# Tuning a nanobody against ribosomal protein bS6

The target is bS6, a protein of the small ribosomal subunit, here from Bacillota. The binding site consists mostly of β-strands carrying both hydrophobic and charged side chains, along with neighboring loops and part of a helix.

Target sequence: MNKYETMFILKPELEEEAYDTLVERFKGILEGEGAEVTNVNRMGRRKLAYEVKKKFNEGYYVLFNYTGESRATDELERNFRISDDVIRYLFVKEEE

Starting nanobody sequence: EVQLLESGGGEVQPGGSLRLSCAASGFTYDILLMSWYRQAPGKQREWVSTIILGVYMLYAESVKGRFTISRDNAKNTLYLQMSSLRAEDTAVYYCATSDNRNRHEVLLGDPDYWGQGTLVTVKP

Co-folded model of the target and the binder:
């Protein structure tokens, strides 16, 4: 059982309903792999410190705090990679 | 050459404040995660605080509410504002970061690059 944070950045031009759908989908992926999502923080649109994929100066930031096994993080990463709407992500694994 | 250069250490009375700075240079990409660590004499180095993507801040329980991490992305400079300092905060403080170009998961406690450190002494 590990403690994780993931921050992922979505395309800035989506409608709020699309953000709701994506957040719930990704949360469900973690839960489907047995993870417990302890916090969801939709931080909203923010300027990027750097240009992502050469087309974006902004992104919609979302933070998950969760606990689980590495398989949950691996499955979420796989889904981030194939999603056209996720422009950047980072996983942070904490030590207890 | 990748370099992390800390400054701002010194002596302070209990209850006092200091602001540490860390200038990062020589990186060929934007740094996504930066951290502060500290090492007291005779003790193991311990994690203090991390800032992720310039917006998400994590703190060790021992410093929460007293220390504030921040980053000036334009200057590529990391800061640690310390207040309500105590004798047990006496340590060499290190700036650290991880190479995030090819990593999808970063482990706290295992940075790739370290500065030389800056000494903070809180008088008894």
């Amino acid at each position: 059982m590990n403690k994780y944070e993931t921050m992922f950045i979505l395309k800035p031009e989506l409608e709020e309903e699309a953000y709701d759908t994506l957040v719930e989908r990704f949360k469900g992926i973690l839960e489907g792999e047995g993870a417990e999502v302890t916090n969801v923080n939709r931080m909203g649109r923010r300027k990027l410190a750097y240009e992502v994929k050469k087309k974006f100066n902004e992104g919609y930031y979302v933070l998950f705090n969760y606990t689980g096994e590495s398989r949950a993080t691996d499955e979420l990463e796989r889904n981030f990679r194939i999603s056209d709407d996720v422009i950047r992500y980072l996983f942070v694994k904490e030590e207890e | 050459e990748v370099q992390l250069l800390e400054s701002g250490g010194g002596e302070v009375q209990p209850g006092g404040s200091l602001r540490l700075s860390c200038a990062a240079s020589g990186f060929t990409y934007d740094i996504l995660l930066m951290s502060w660590y500290r090492q007291a004499p005779g003790k193991q180095r311990e994690w203090v605080s991390t800032i992720i993507l310039g917006v998400y801040m994590l703190y060790a329980e021992s410093v929460k509410g007293r220390f504030t991490i921040s980053r000036d992305n334009a200057k590529n400079t990391l800061y640690l504002q310390m207040s309500s300092l105590r004798a047990e905060d006496t340590a060499v403080y290190y700036c650290a970061t991880s190479d995030n170009r090819n990593r999808h998961e970063v482990l706290l406690g295992d940075p790739d690059y370290w500065g030389q450190g800056t000494l903070v002494t809180v008088k008894p």

All structures and binding effects described here are computed, and only experiments could confirm them. Residues are numbered sequentially along each chain, not by an antibody scheme. Every substitution is in the nanobody, and each step is compared with the working design, meaning the best variant so far.

## 1. Positions 30, 58 and 105

Changing Asp30 to Glu, Leu58 to Phe and Glu105 to Asn is disfavored by the calculation. In the starting design, Asp30 of CDR1 rests on target Tyr50, Leu58 of CDR2 grazes target Glu5 and Glu94, and Glu105 of CDR3 lies against target Phe91 and Lys93. The variant cannot be placed reliably, and no single substitution can be blamed. None is kept.

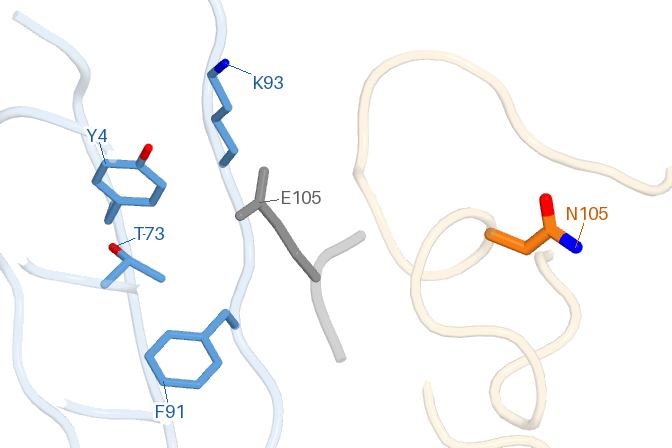
Glu105 to Asn, overlaid on the earlier pose, with the old side chain in gray, the new one in orange and target Tyr4, Thr73, Phe91 and Lys93 in blue. These views use one predicted model apiece and draw its polar contacts as dashes; the text counts only contacts that most of the models share.

## 2. Positions 53 and 105

Leu53 to Ile with Glu105 to Asp is disfavored, and the working design stands. Leu53, in CDR2, touches target Met7 and Tyr61. Isoleucine branches closer to the backbone, and aspartate has less reach than glutamate toward target Phe91 and Lys93. Either could spoil the fit, but the modelled complex is too uncertain to tell.

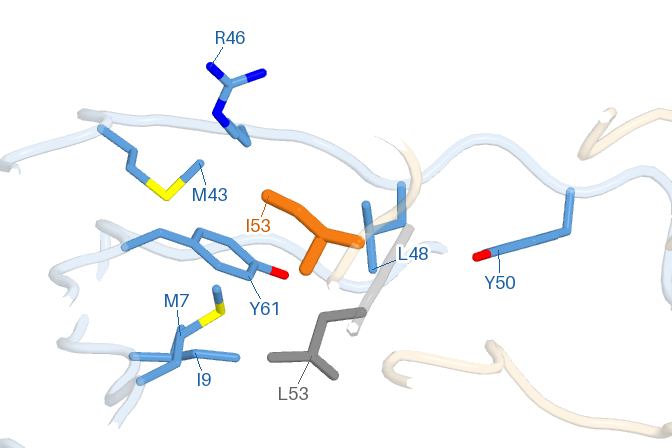
Leu53 to Ile near target Met7, Ile9, Tyr50 and Tyr61.

## 3. Position 108

Leu108 to Trp is disfavored by the calculation and set aside. This CDR3 leucine sits against target Val92 and Glu94 while its backbone hydrogen-bonds to that of target Lys93. No dependable pose emerges for tryptophan, whose large ring may be hard to fit where two backbones run so close.

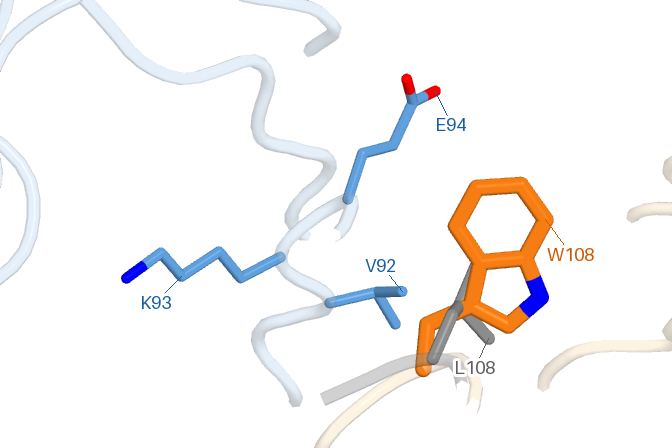
Leu108 to Trp beside target Val92, Lys93 and Glu94.

## 4. Position 103

Changing Arg103 to Ile in CDR3 is disfavored, so arginine stays. It only brushes target Leu90, yet the variant has no trustworthy binding pose. The contacts do not explain this result, a reminder that a lightly engaged residue is not necessarily free to change.

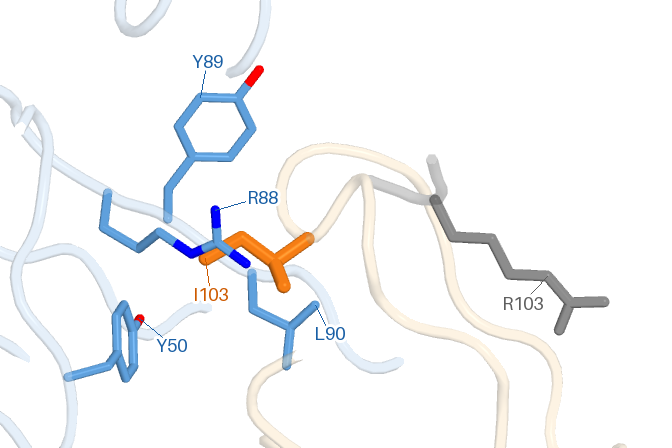
Arg103 to Ile, overlaid on the earlier pose, near target Arg88, Tyr89 and Leu90.

## 5. Position 105

Glu105 to Ile leaves the prediction about the same and is not adopted. Isoleucine keeps the contact with target Phe91 and trades target Lys93 for Thr73, while nanobody Leu107 loses touch with target Glu95. The even exchange suggests that position 105 does not need a negative charge.

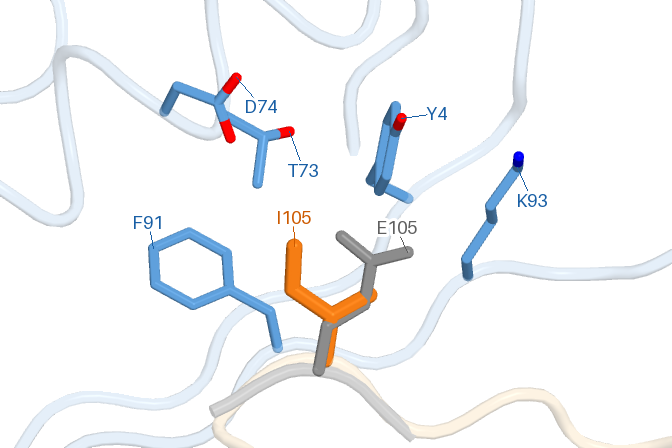
Glu105 to Ile among target Thr73, Phe91 and Lys93.

## 6. Positions 30, 104 and 106

Together, Asp30 to Trp, His104 to Trp and Val106 to Glu are disfavored and discarded. His104 contacts target Glu77 and Tyr89, and the backbones of His104 and Val106 pair with the target strand carrying Phe91 and Lys93. Added bulk or charge might disturb that pairing, or Trp30 might crowd target Tyr50. Without a reliable pose, both remain conjecture.

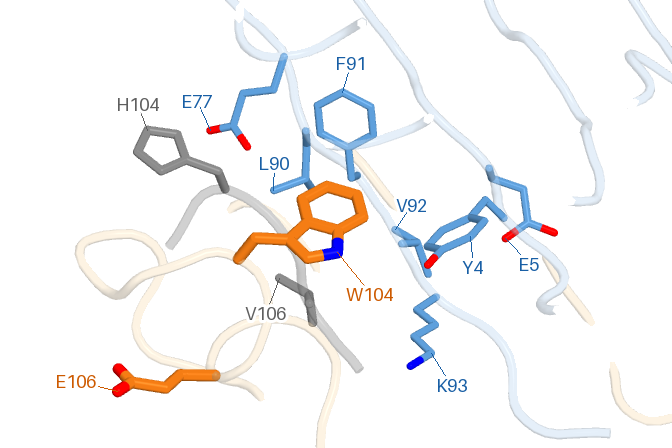
His104 to Trp and Val106 to Glu, overlaid on the earlier pose, with target Glu77, Phe91 and Lys93.

## 7. Position 58

Leu58 to Gln is neither favored nor disfavored, and leucine remains. Where leucine scarcely reaches target Glu5 and Glu94, glutamine forms a hydrogen bond to Glu5. Nanobody Tyr56, however, loses its hydrogen bond to target Asn65, so the gain and loss may cancel.

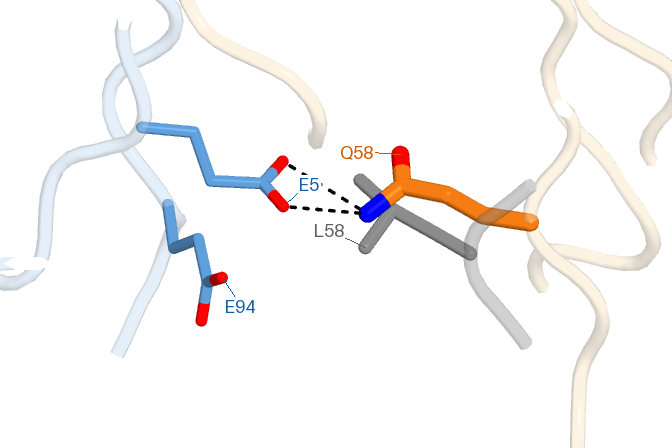
Leu58 to Gln facing target Glu5 and Glu94.

## 8. Positions 32 and 107

Pairing Leu32 to Phe with Leu107 to Val makes no clear difference, and neither is retained. In CDR1, phenylalanine extends the contact from target Arg88 to include Tyr50 and Leu90. In CDR3, valine meets target Lys93 and Glu95 just as leucine does. Touching more of the target does not by itself improve a design.

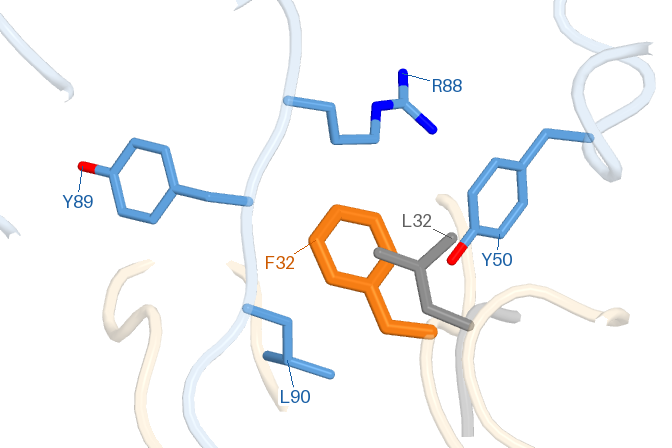
Leu32 to Phe beside target Tyr50, Arg88 and Leu90.

## 9. Position 107

Leu107 to Phe comes out level with the working design and is not kept. The ring holds on to target Lys93 but not Glu95. Framework residues Arg71 and Asn76 gain hydrogen bonds to target Tyr50, while Tyr56 loses its bond to target Asn65 and Leu108 its backbone bond to target Lys93. These scattered changes appear to balance.

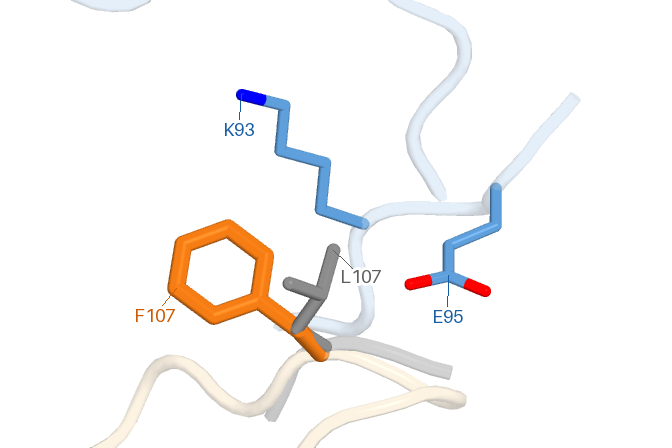
Leu107 to Phe next to target Lys93 and Glu95.

## 10. Positions 33, 53 and 56

The combination of Leu33 to Ile, Leu53 to Val and Tyr56 to Asp is disfavored and dropped. Leu33 of CDR1 hardly meets target Val92, but Leu53 and Tyr56 of CDR2 together cover target Met7, Tyr61 and Leu63. Shrinking both and putting a charge by this hydrophobic patch plausibly costs packing, although the variant's pose is uncertain.

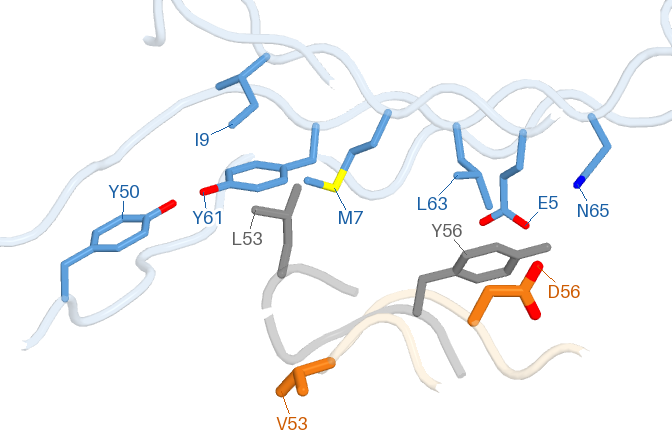
Tyr56 to Asp and Leu53 to Val with target Glu5, Met7, Tyr61 and Leu63.

## 11. Position 58

Leu58 to Lys is favored by the calculation and enters the working design. Lysine lies along target Glu5 and forms salt bridges with both Glu5 and Glu94, which leucine only skims. Nearby, Tyr56 switches its hydrogen bond from target Asn65 to Glu5, Leu53 moves from target Tyr61 to Tyr50, and framework Asn73 bonds to the backbone of target Ala49.

Neutral glutamine also reaches Glu5 in step 7 without benefit, so a positive charge between the two carboxylates is the likely advantage.

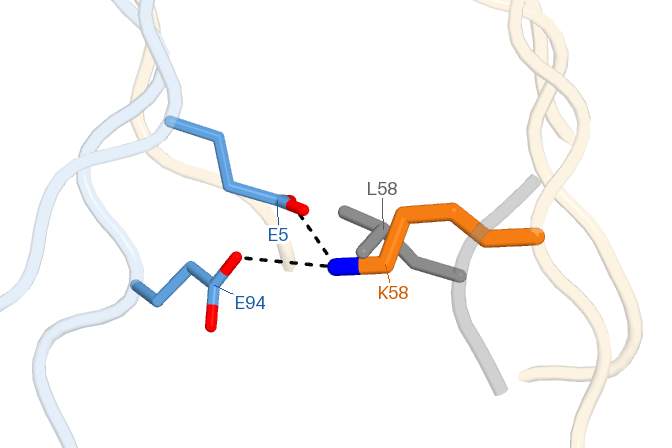
Leu58 to Lys facing target Glu5 and Glu94.

## 12. Positions 57, 100 and 105

Met57 to Thr, Asn100 to Thr and Glu105 to Val are favored as a group, and all are carried forward. Position 57, in CDR2, has no stable target contact before or after. In CDR3, Thr100 gains a contact with target Leu90, and Val105 preserves the one with target Phe91. Small side chains bearing methyl groups may suit these nonpolar partners, though the credit cannot be divided.

The gain comes despite lost contacts between Leu33 and target Val92, Leu53 and target Tyr50, and Val55 and target Met7.

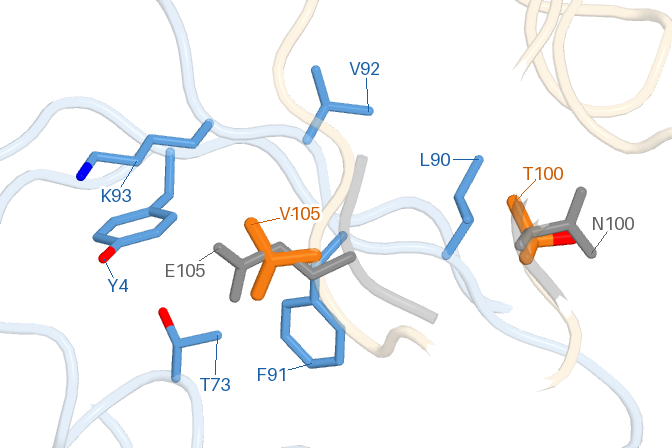
Glu105 to Val and Asn100 to Thr along target Leu90, Phe91, Val92 and Lys93.

## 13. Positions 53, 55 and 108

With Leu53 to Trp, Val55 to Met and Leu108 to Asp, the variant is disfavored and not retained. Trp53 still touches target Met7 and Ile9 but exchanges Arg88 for Tyr61, and Met55 trades target Arg46 for Leu48. Asp108 gives up target Val92 and only grazes Glu95.

The nanobody also shifts, gaining framework backbone bonds to target Ala49 and Glu51 while CDR1 loses its contacts with target Arg88 and Leu90. The new hold on the loop apparently does not make up for what is lost on the strand.

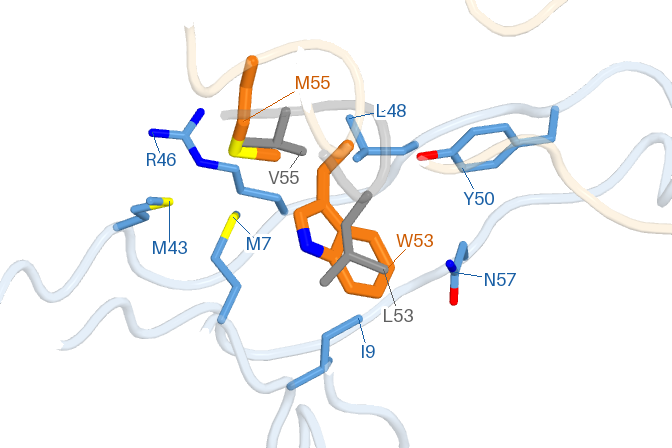
Leu53 to Trp and Val55 to Met among target Met7, Ile9, Met43, Leu48 and Tyr50.

## 14. Positions 104 and 105

His104 to Arg with Val105 to Glu is about neutral, leaving the working design unchanged. Histidine hydrogen-bonds to target Glu77 and pairs with the backbone of target Phe91, whereas arginine lies on target Thr73 and forms a salt bridge with Asp74. The restored Glu105 bonds to target Tyr4 and touches Phe91 and Lys93. One polar arrangement seems to stand in for another.

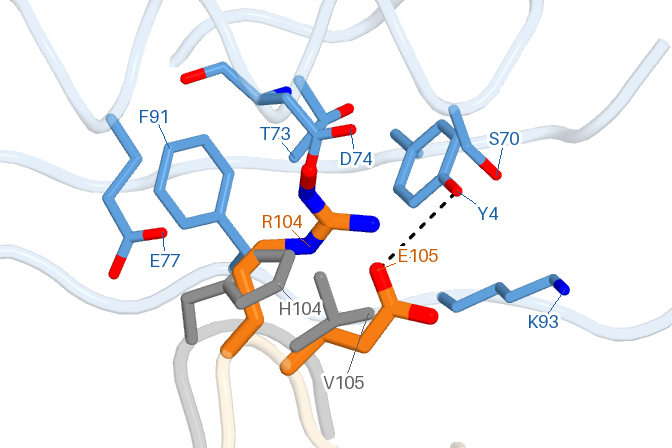
His104 to Arg and Val105 to Glu with target Tyr4, Thr73, Asp74, Glu77 and Phe91.

## 15. Positions 33, 56 and 104

Introducing Leu33 to Tyr, Tyr56 to Phe and His104 to Phe is disfavored, and none is adopted. Much of the packing survives: Tyr33 stays on target Leu90, and Phe56 on target Glu5, Met7 and Leu63. What disappears is the hydrogen bonding from Tyr56 to target Glu5 and from His104 to target Glu77. Phenylalanine offers these carboxylates no polar partner, which may account for the result.

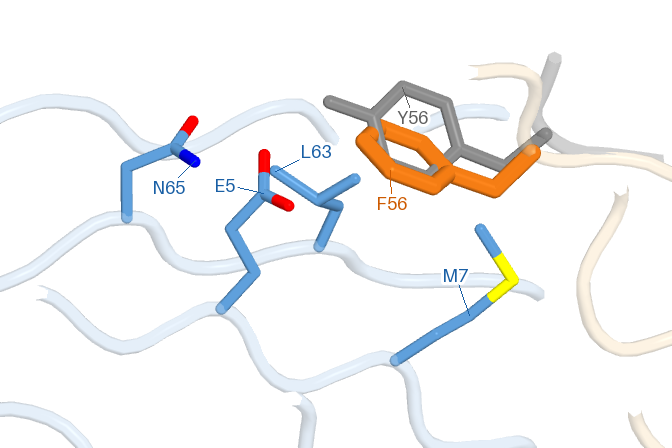
Tyr56 to Phe near target Glu5, Met7, Leu63 and Asn65.

## 16. Position 52

Ile52 to Phe, in CDR2, is disfavored by the calculation, so isoleucine stays. It makes only glancing contact with target Met7, Leu90 and Val92, whereas phenylalanine settles against Val92. In exchange, Tyr56 loses both its packing and its hydrogen bond with target Glu5, and His104 loses its backbone bond to target Phe91. The larger ring probably unsettles these other interactions.

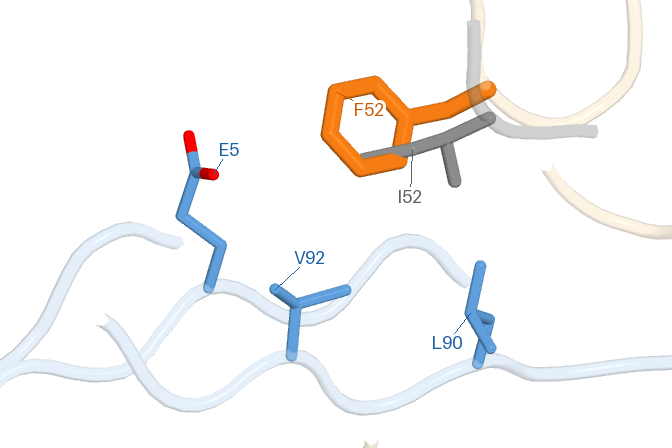
Ile52 to Phe beside target Glu5, Leu90 and Val92.

## 17. Positions 53 and 108

Leu53 to Met with Leu108 to Ser is strongly favored and becomes the working design. Methionine keeps leucine's contacts with target Met7, Ile9 and Arg88 and adds Tyr89 and Leu90, perhaps because its unbranched chain adapts to the surface. Ser108 leaves target Val92 and hydrogen-bonds to the backbone of target Glu94 and Glu96.

Arg103 now rests on target Tyr89 and takes over from His104 the backbone bond to target Phe91. Val55 regains target Met7, while Leu33 no longer lies against target Leu90, nor Lys58 against target Glu5. Neither substitution is tested alone, so the large gain belongs to the pair.

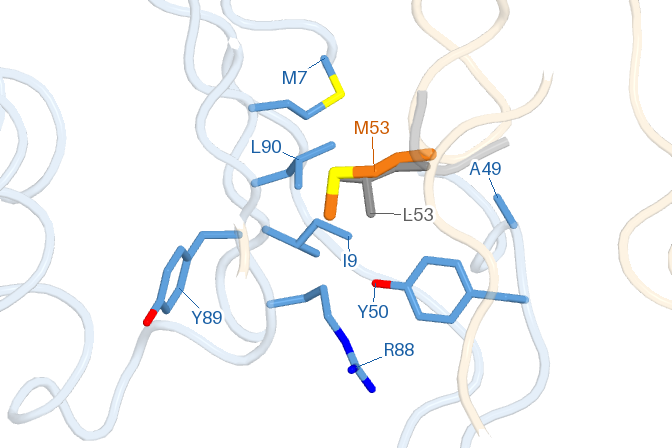
Leu53 to Met among target Met7, Ile9, Arg88, Tyr89 and Leu90.

## 18. Positions 54, 56 and 103

Gly54 to Arg, Tyr56 to Lys and Arg103 to Lys are strongly disfavored together and discarded. Gly54 has no lasting target contact, but Tyr56 engages target Glu5, Met7 and Leu63, and Arg103 lies on target Tyr89. The variant cannot be positioned with confidence. Losing the aromatic ring and adding long, charged side chains by a hydrophobic patch are plausible causes.

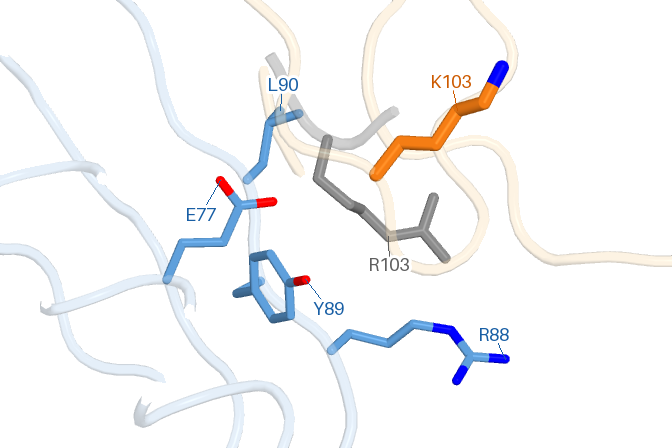
Arg103 to Lys near target Glu77, Arg88, Tyr89 and Leu90.

## The resulting design and what the target prefers

The best design overall is that of step 17, which is strongly favored over the start and has a confidently predicted interface. It carries Leu53 to Met, Met57 to Thr, Leu58 to Lys, Asn100 to Thr, Glu105 to Val and Leu108 to Ser.

Final nanobody sequence: EVQLLESGGGEVQPGGSLRLSCAASGFTYDILLMSWYRQAPGKQREWVSTIIMGVYTKYAESVKGRFTISRDNAKNTLYLQMSSLRAEDTAVYYCATSDTRNRHVVLSGDPDYWGQGTLVTVKP

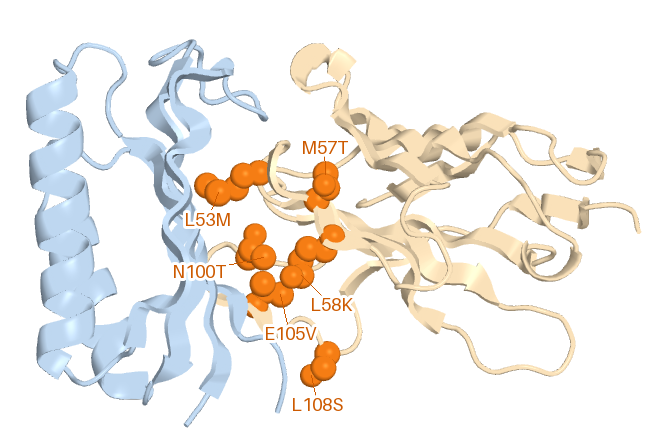
The final complex, with the target in pale blue, the nanobody in pale orange and side chains that differ from the start as orange spheres.

In CDR2, the predictions favor hydrophobic cover for the patch around target Met7: a flexible methionine at 53, valine at 55 and tyrosine at 56, which also hydrogen-bonds to target Glu5. The clearest single preference is for a positive side chain at 58, bridging target Glu5 and Glu94.

In CDR3, they favor backbone pairing along target Phe91 to Glu94. Arg103, Val105 and Leu107 now make the bonds that His104, Val106 and Leu108 make at the start, a slide of one residue, and the small, polar Ser108 extends the pairing. Compact side chains suit 100 and 105, and a hydrogen-bond donor at 104 suits the acidic residues of the target helix. CDR1 adds support, with Asp30 forming a salt bridge to target Arg88 and Leu32 touching target Leu90.

The predictions argue against large aromatic rings at 52 and 108 and against isoleucine at 103. Less certainly, because these changes come only in combinations, they also discourage β-branched or very bulky residues at 53 and replacing the tyrosine at 56.